The surface in question, on the UPF0235 protein HYPDE_39368 from Pseudomonadota, is a patch of helices and loops where nonpolar side chains lie among charged and polar ones. Every structure and binding effect described here is computed, not measured.

The target: MSDVRDGAFPERKPWRHGAACVIAHFRLTPKSSKDAVEGVTSTSDGPAFQARVRAVPEHGAANEALEELVARWLNLPKRSVSLASGGKSRLKALRIAGEPEALDRLLQMKINEFQR

The starting minibinder, 88 residues long: SSRERDKRELRRAARRLLRVVQEGDYGLFEAALNEVVFWARRLGLVRQARNLRRNNREAMAEVARTGDAREFKLLARMMIDGIEDSIQ

Each variant makes swaps in the binder and is compared with the baseline, the best design so far. The starting design has no reliable placement on the target, so we begin without contacts to reason from.

Q: Take N51W in helix 3, with M79S and G82L in helix 4. Would you predict a stronger or weaker binder?

A: Weaker. The variant has no settled position either, so contacts cannot tell us why. We keep the starting design.

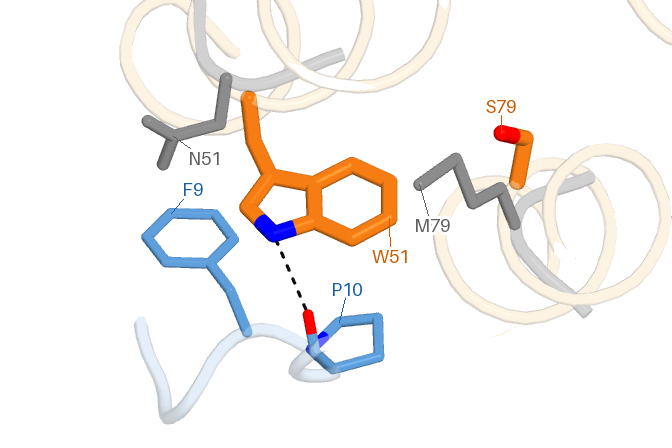
N51W and M79S near target Phe9 and Pro10, with the old binder laid onto the new pose; old side chains are gray, new ones orange and target residues blue. Only one of the repeated predictions is pictured each time, with dashes for its possible hydrogen bonds; the discussion ignores those that don't recur across predictions.

Q: Would the binder be expected to bind better or worse after N51L, R54H and E62W, all in helix 3?

A: Worse, apparently. Its placement stays uncertain, and no single swap can be blamed.

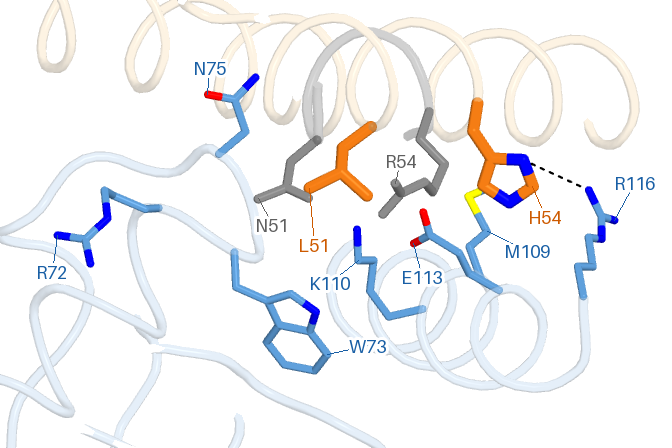
N51L and R54H, with target Arg72, Trp73, Lys110 and Glu113.

Q: True or false: E58D in helix 3, with L75M and D81E in helix 4, is predicted to favor binding.

A: False; the prediction disfavors it. These swaps are chemically conservative, and again there is no trustworthy interface to interpret.

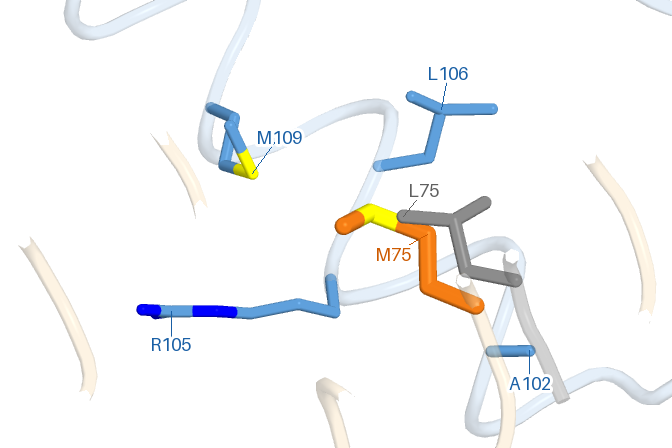
L75M beside target Ala102, Arg105, Leu106 and Met109.

Q: Which way does predicted affinity move with R47D in helix 3, plus E71I and M79Q in helix 4?

A: Sharply upward, and a definite pose appears. Ile71 rests on target Glu101 and Arg105, Gln79 hydrogen-bonds to the backbone of target Leu74, and Asp47 has no steady partner. Removing a negative charge near Glu101 may help, but the credit cannot be divided. All three swaps enter the baseline.

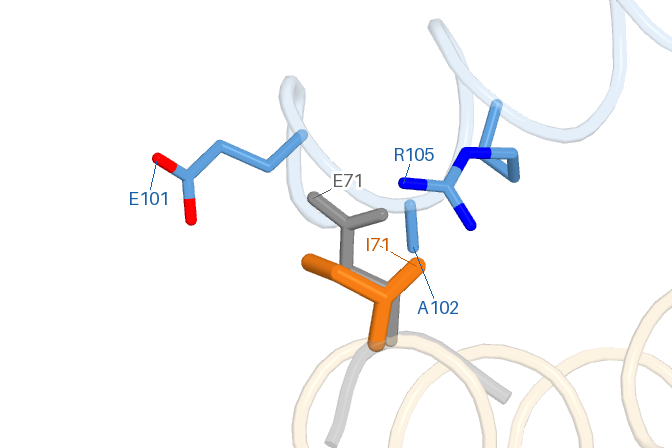
E71I with target Glu101, Ala102 and Arg105.

Q: Binder Met78, in helix 4, lies against target Leu76, Ala102 and Leu103. Would you expect M78L to give a stronger or weaker binder?

A: Weaker, as modelled. Leucine keeps Leu76 and Leu103 but loses Ala102. Both side chains are nonpolar, yet the longer, more flexible methionine probably fits this patch better.

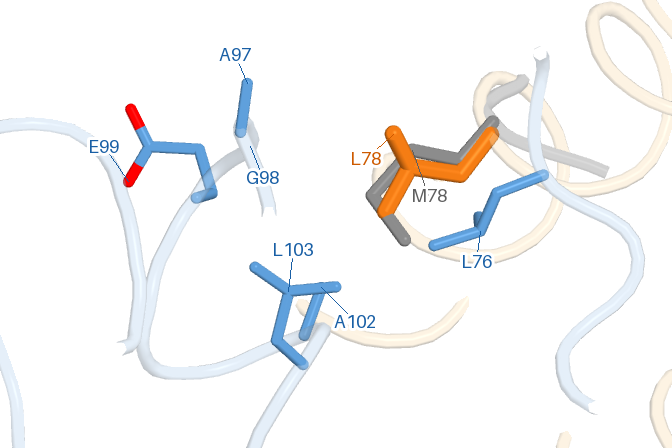
M78L among target Leu76, Ala102 and Leu103.

Q: In helix 3, the backbone of binder Gln48 hydrogen-bonds to target Asn75, which binder Leu52 just grazes. Is predicted binding better or worse after Q48P and L52F, together with M78D on that nonpolar patch?

A: Much worse, and the pose becomes uncertain. Proline can disturb a helix, and burying aspartate's charge is costly; either could contribute, as could the bulkier phenylalanine.

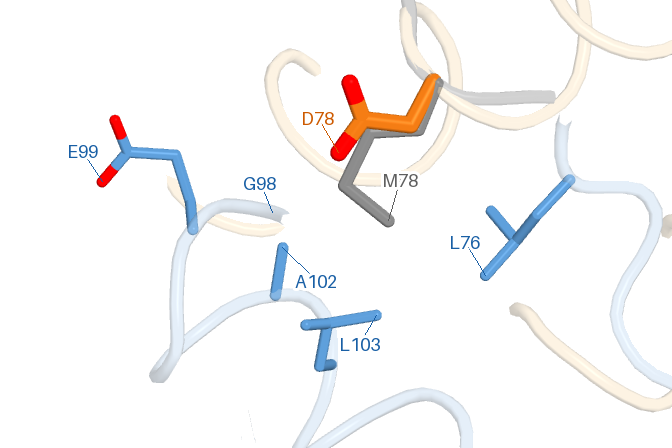
M78D, laid onto the earlier pose, with target Leu76, Ala102 and Leu103.

Q: Binder Leu75, in helix 4, contacts target Leu106. True or false: L75I favors binding in the model.

A: True. Isoleucine sits against target Ala102 and Arg105 instead. Binder Leu74 also reaches Ala102, and Gln79 gains hydrogen bonds to target Asn75, while Gln48 loses its backbone bond there. Branching closer to the backbone may seat helix 4 better. L75I is carried forward.

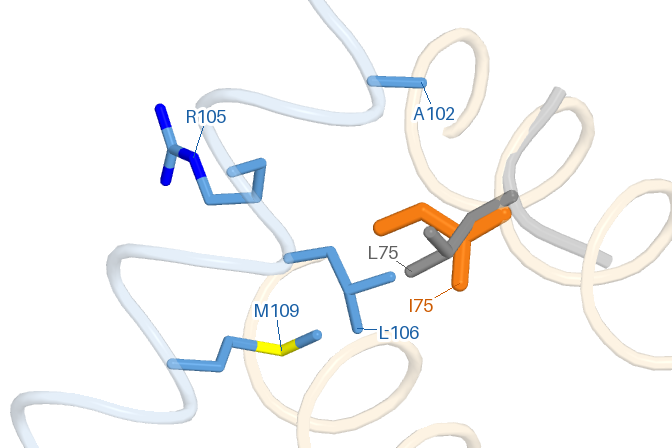
L75I with target Ala102, Arg105, Leu106 and Met109.

Q: Binder Gln48 now leans on target Arg72, and Gln79 bonds to target Leu74 and Asn75. Binder Glu58 touches target Met109 and forms a salt bridge with Arg116. Where does predicted affinity go with Q48N, E58Q and Q79E?

A: Steeply downward. Asn48 bonds to Asn75, and Gln58 trades the salt bridge for a hydrogen bond to target Glu113, but Glu79 hardly meets Asn75. Glutamate cannot donate hydrogen bonds to backbone carbonyls as glutamine can, a plausible cause that this combination does not isolate.

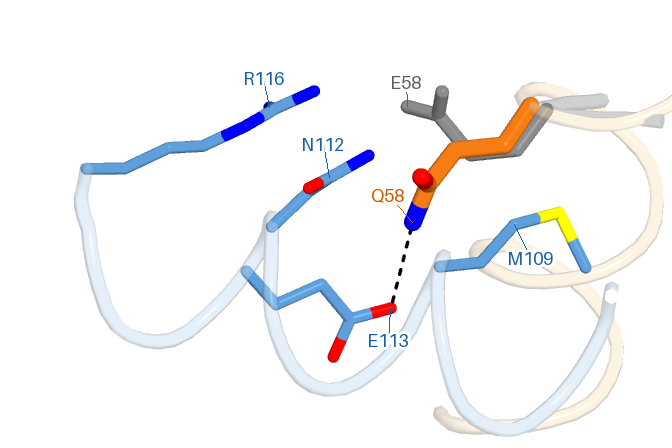
E58Q with target Met109, Asn112, Glu113 and Arg116.

Q: Suppose Q48Y alone replaces the glutamine lying against target Arg72. Is the modelled binder stronger or weaker?

A: Weaker. Tyrosine keeps Arg72 and, along with binder Leu52 and Asn55, gains contact with target Asn75. However, Gln79 loses its bonds to Asn75, and Glu58 its bridge to target Arg116. The ring seems to buy new contacts at the price of better ones.

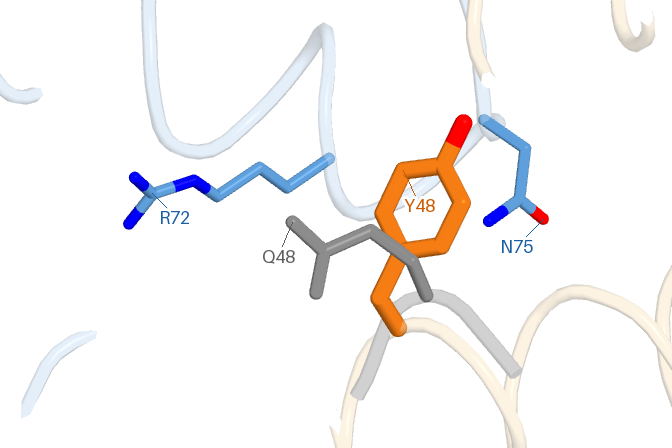
Q48Y beside target Arg72 and Asn75.

Q: Binder Ile83, in helix 4, only brushes target Asn75. Should we expect better or worse binding after I83Y?

A: Far worse, by prediction. Tyrosine makes the same faint contact, but binder Asn55 leaves target Leu106, Glu58 loses its salt bridge, and Gln79 loses its bond to Asn75's backbone. Perhaps the larger side chain shifts the binder's own helices.

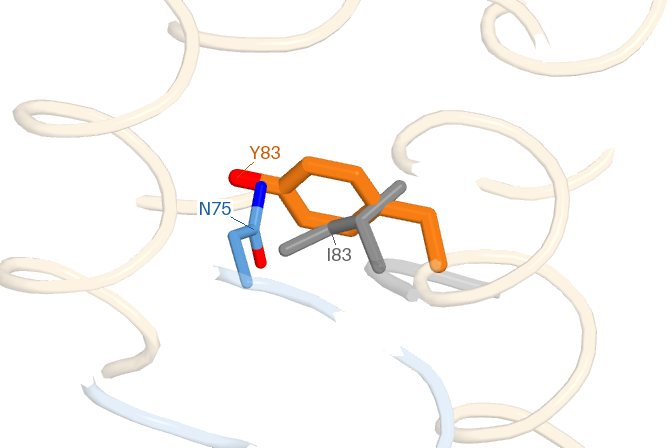
I83Y near target Asn75.

Q: Return to binder Met78, on target Leu76, Ala102 and Leu103. True or false: M78R is predicted to favor binding.

A: False; it is strongly disfavored. Arginine keeps Leu76 and hydrogen-bonds to target Ser80 and the backbone of Ala97, but gives up Ala102 and Leu103. Binder Gln79 also loses its bonds to Asn75. The new polar contacts probably cannot repay the lost nonpolar packing.

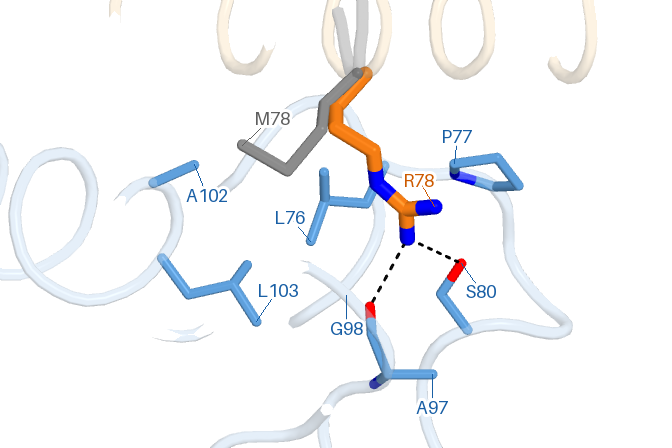
M78R with target Leu76, Ser80, Ala97, Ala102 and Leu103.

Q: Which direction does computed affinity take with I83N, at the position that scarcely reaches target Asn75?

A: Far downward, and the binder can no longer be placed reliably. So light a contact does not explain this. Since both a large aromatic and a small polar residue fare badly, isoleucine may be supporting the binder's fold.

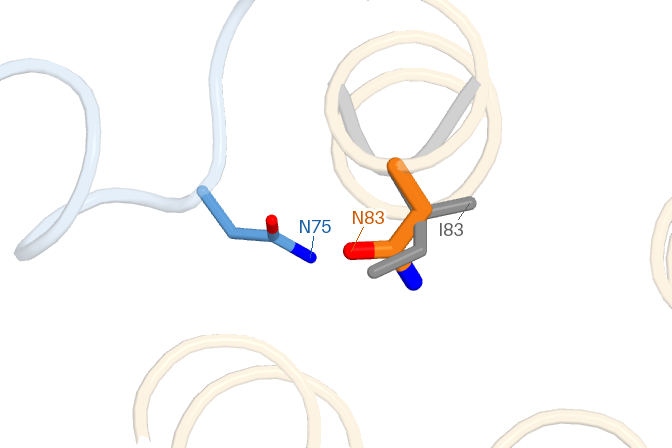
I83N, laid onto the earlier pose, near target Asn75.

Q: Binder Arg54, in helix 3, lies against target Glu113 and forms a salt bridge with it. With R54I, would you predict a stronger or weaker binder?

A: Neither; it is comparable, and the baseline stands. Isoleucine still touches Glu113 without pairing charges. That bridge seems to add little, perhaps because water competes for both partners.

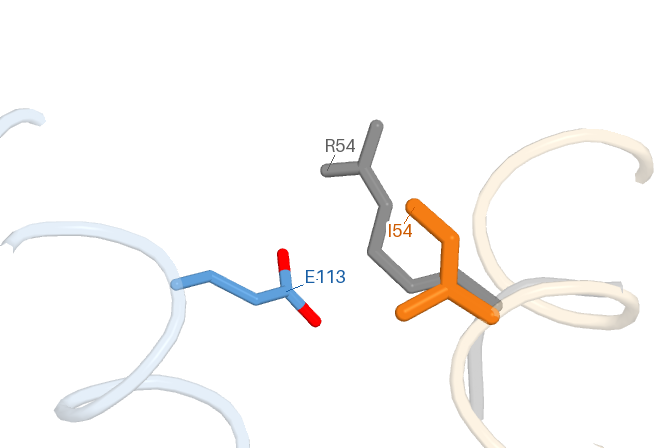
R54I beside target Glu113.

Q: Binder Gln48 still rests on target Arg72. Is modelled binding better or worse after Q48R?

A: Much better. Arginine keeps that contact and hydrogen-bonds to target Asn75 and the backbone of Leu76. Binder Asp47 gains a salt bridge to Arg72, Asn51 meets target Trp73, and Asn55 bonds to the backbone of target Leu74. A long hydrogen-bond donor seems to anchor helix 3 to the loop while, unlike tyrosine, sparing Gln79's bonds. Q48R joins the baseline.

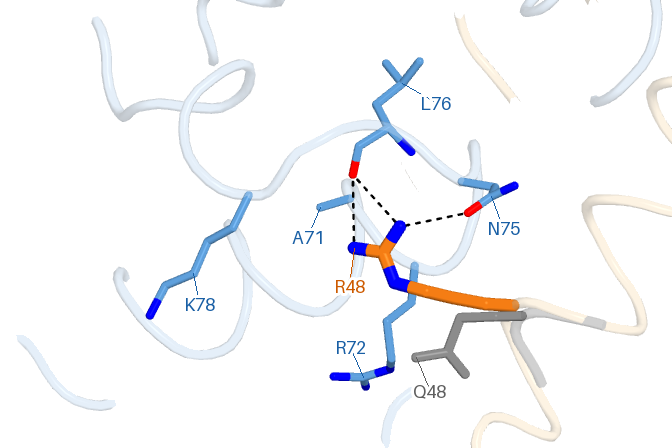
Q48R with target Arg72, Asn75 and Leu76.

Q: Binder Glu58 touches target Met109 and pairs with Arg116. True or false: E58P favors predicted binding.

A: False; it disfavors it. Proline keeps Met109 but cannot make the salt bridge, and binder Met78 slips away from target Gly98 and Glu99. The missing charge, a strained helix 3, or both may be responsible.

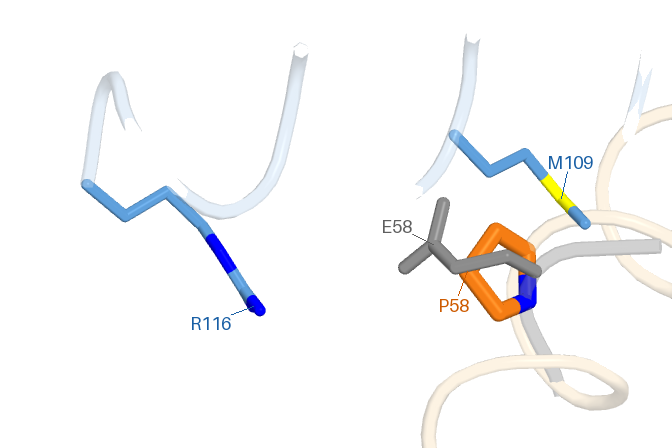
E58P with target Met109 and Arg116.

Q: Binder Arg48 holds target Arg72, Asn75 and Leu76; Asn51 bonds to target Lys110 and the backbone of Arg72 and Trp73; Ile71 lies on target Glu101 and Arg105. Which way does predicted affinity move with R48P, N51R and I71F?

A: A long way down, leaving no dependable pose. Disturbing both helices at once probably removes too much support, though we cannot say which swap matters most.

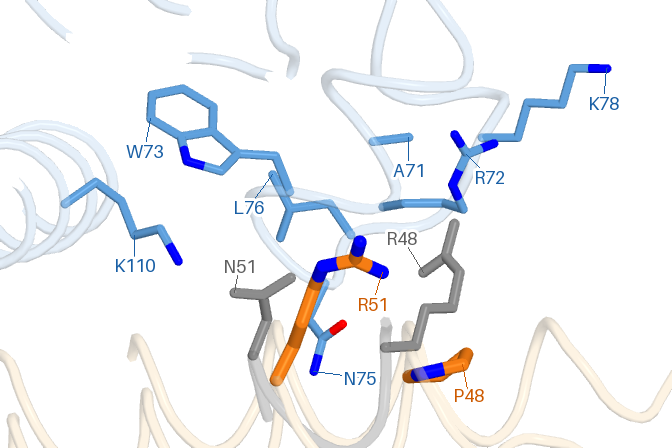
N51R and R48P with target Arg72, Trp73, Asn75, Leu76 and Lys110.

Q: Now make R48P alone, replacing the arginine that reaches that target loop. Is the predicted binder stronger or weaker?

A: Much weaker. Proline offers only a backbone hydrogen bond to target Asn75. Binder Asp47 loses Arg72, and Asn51 loses its packing on Trp73 and its bond to Lys110. This swap does great harm by itself, likely because arginine also steadies its neighbors' contacts.

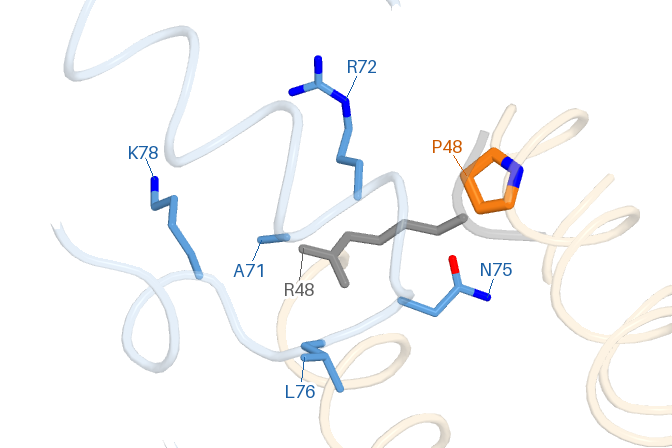
R48P with target Arg72, Asn75 and Leu76.

Q: Binder Ile71 sits against target Glu101 and Arg105. Would you expect better or worse binding after I71H?

A: Worse, the prediction says. Histidine still touches Glu101 and hydrogen-bonds to Arg105, but binder Arg70 loses its salt bridge to Glu101, and Met78 loses target Gly98 and Glu99. Isoleucine may simply fit the hydrocarbon stems of these charged side chains better.

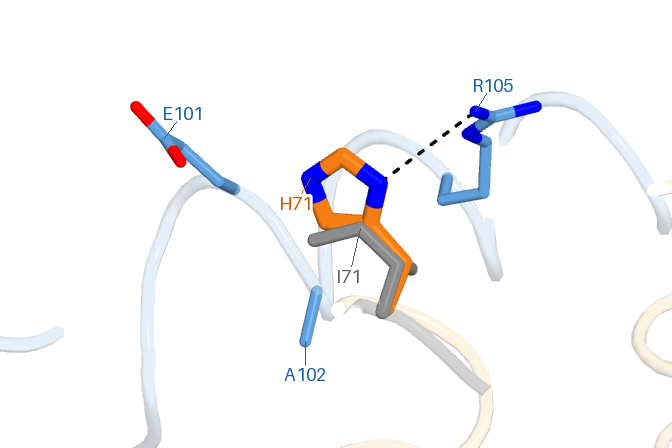
I71H with target Glu101, Ala102 and Arg105.

The best design overall carries R47D, Q48R, E71I, L75I and M79Q. It is predicted to bind far better than the start, through a confidently modelled interface.

Its sequence: SSRERDKRELRRAARRLLRVVQEGDYGLFEAALNEVVFWARRLGLVDRARNLRRNNREAMAEVARTGDARIFKLIARMQIDGIEDSIQ

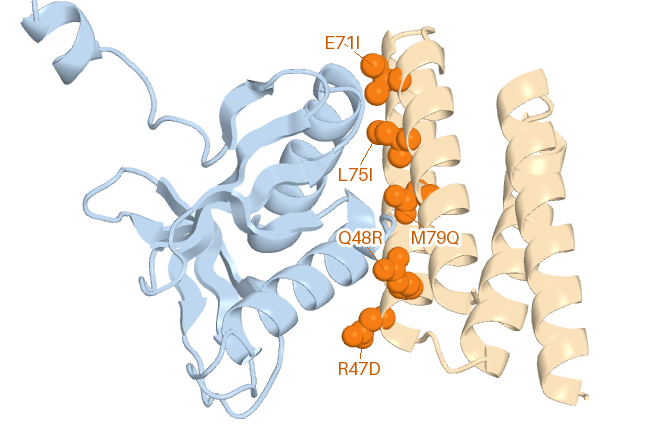
The final complex, with the target pale blue, the binder pale orange and side chains that differ from the start as orange spheres.

So what does this target want? The predictions favor hydrogen-bond donors reaching its Leu74 to Leu76 loop from both binder helices: arginine at 48, asparagine at 55 and glutamine at 79, with binder Asn51 holding the adjacent helix. They also favor nonpolar side chains from helix 4, with methionine at 78 on target Leu76, Ala102 and Leu103, and isoleucines at 71 and 75 along target Glu101, Ala102 and Arg105. Around these, binder Asp47, Glu58, Glu62 and Asp85 pair with target arginines, although the worth of those bridges is not separately established, and Arg54's bridge appears dispensable.

The predictions argue against proline at binder positions 48 and 58, tyrosine at 48, histidine at 71, and a charge or even leucine at 78. They also favor keeping binder Ile83, however little of the target it touches.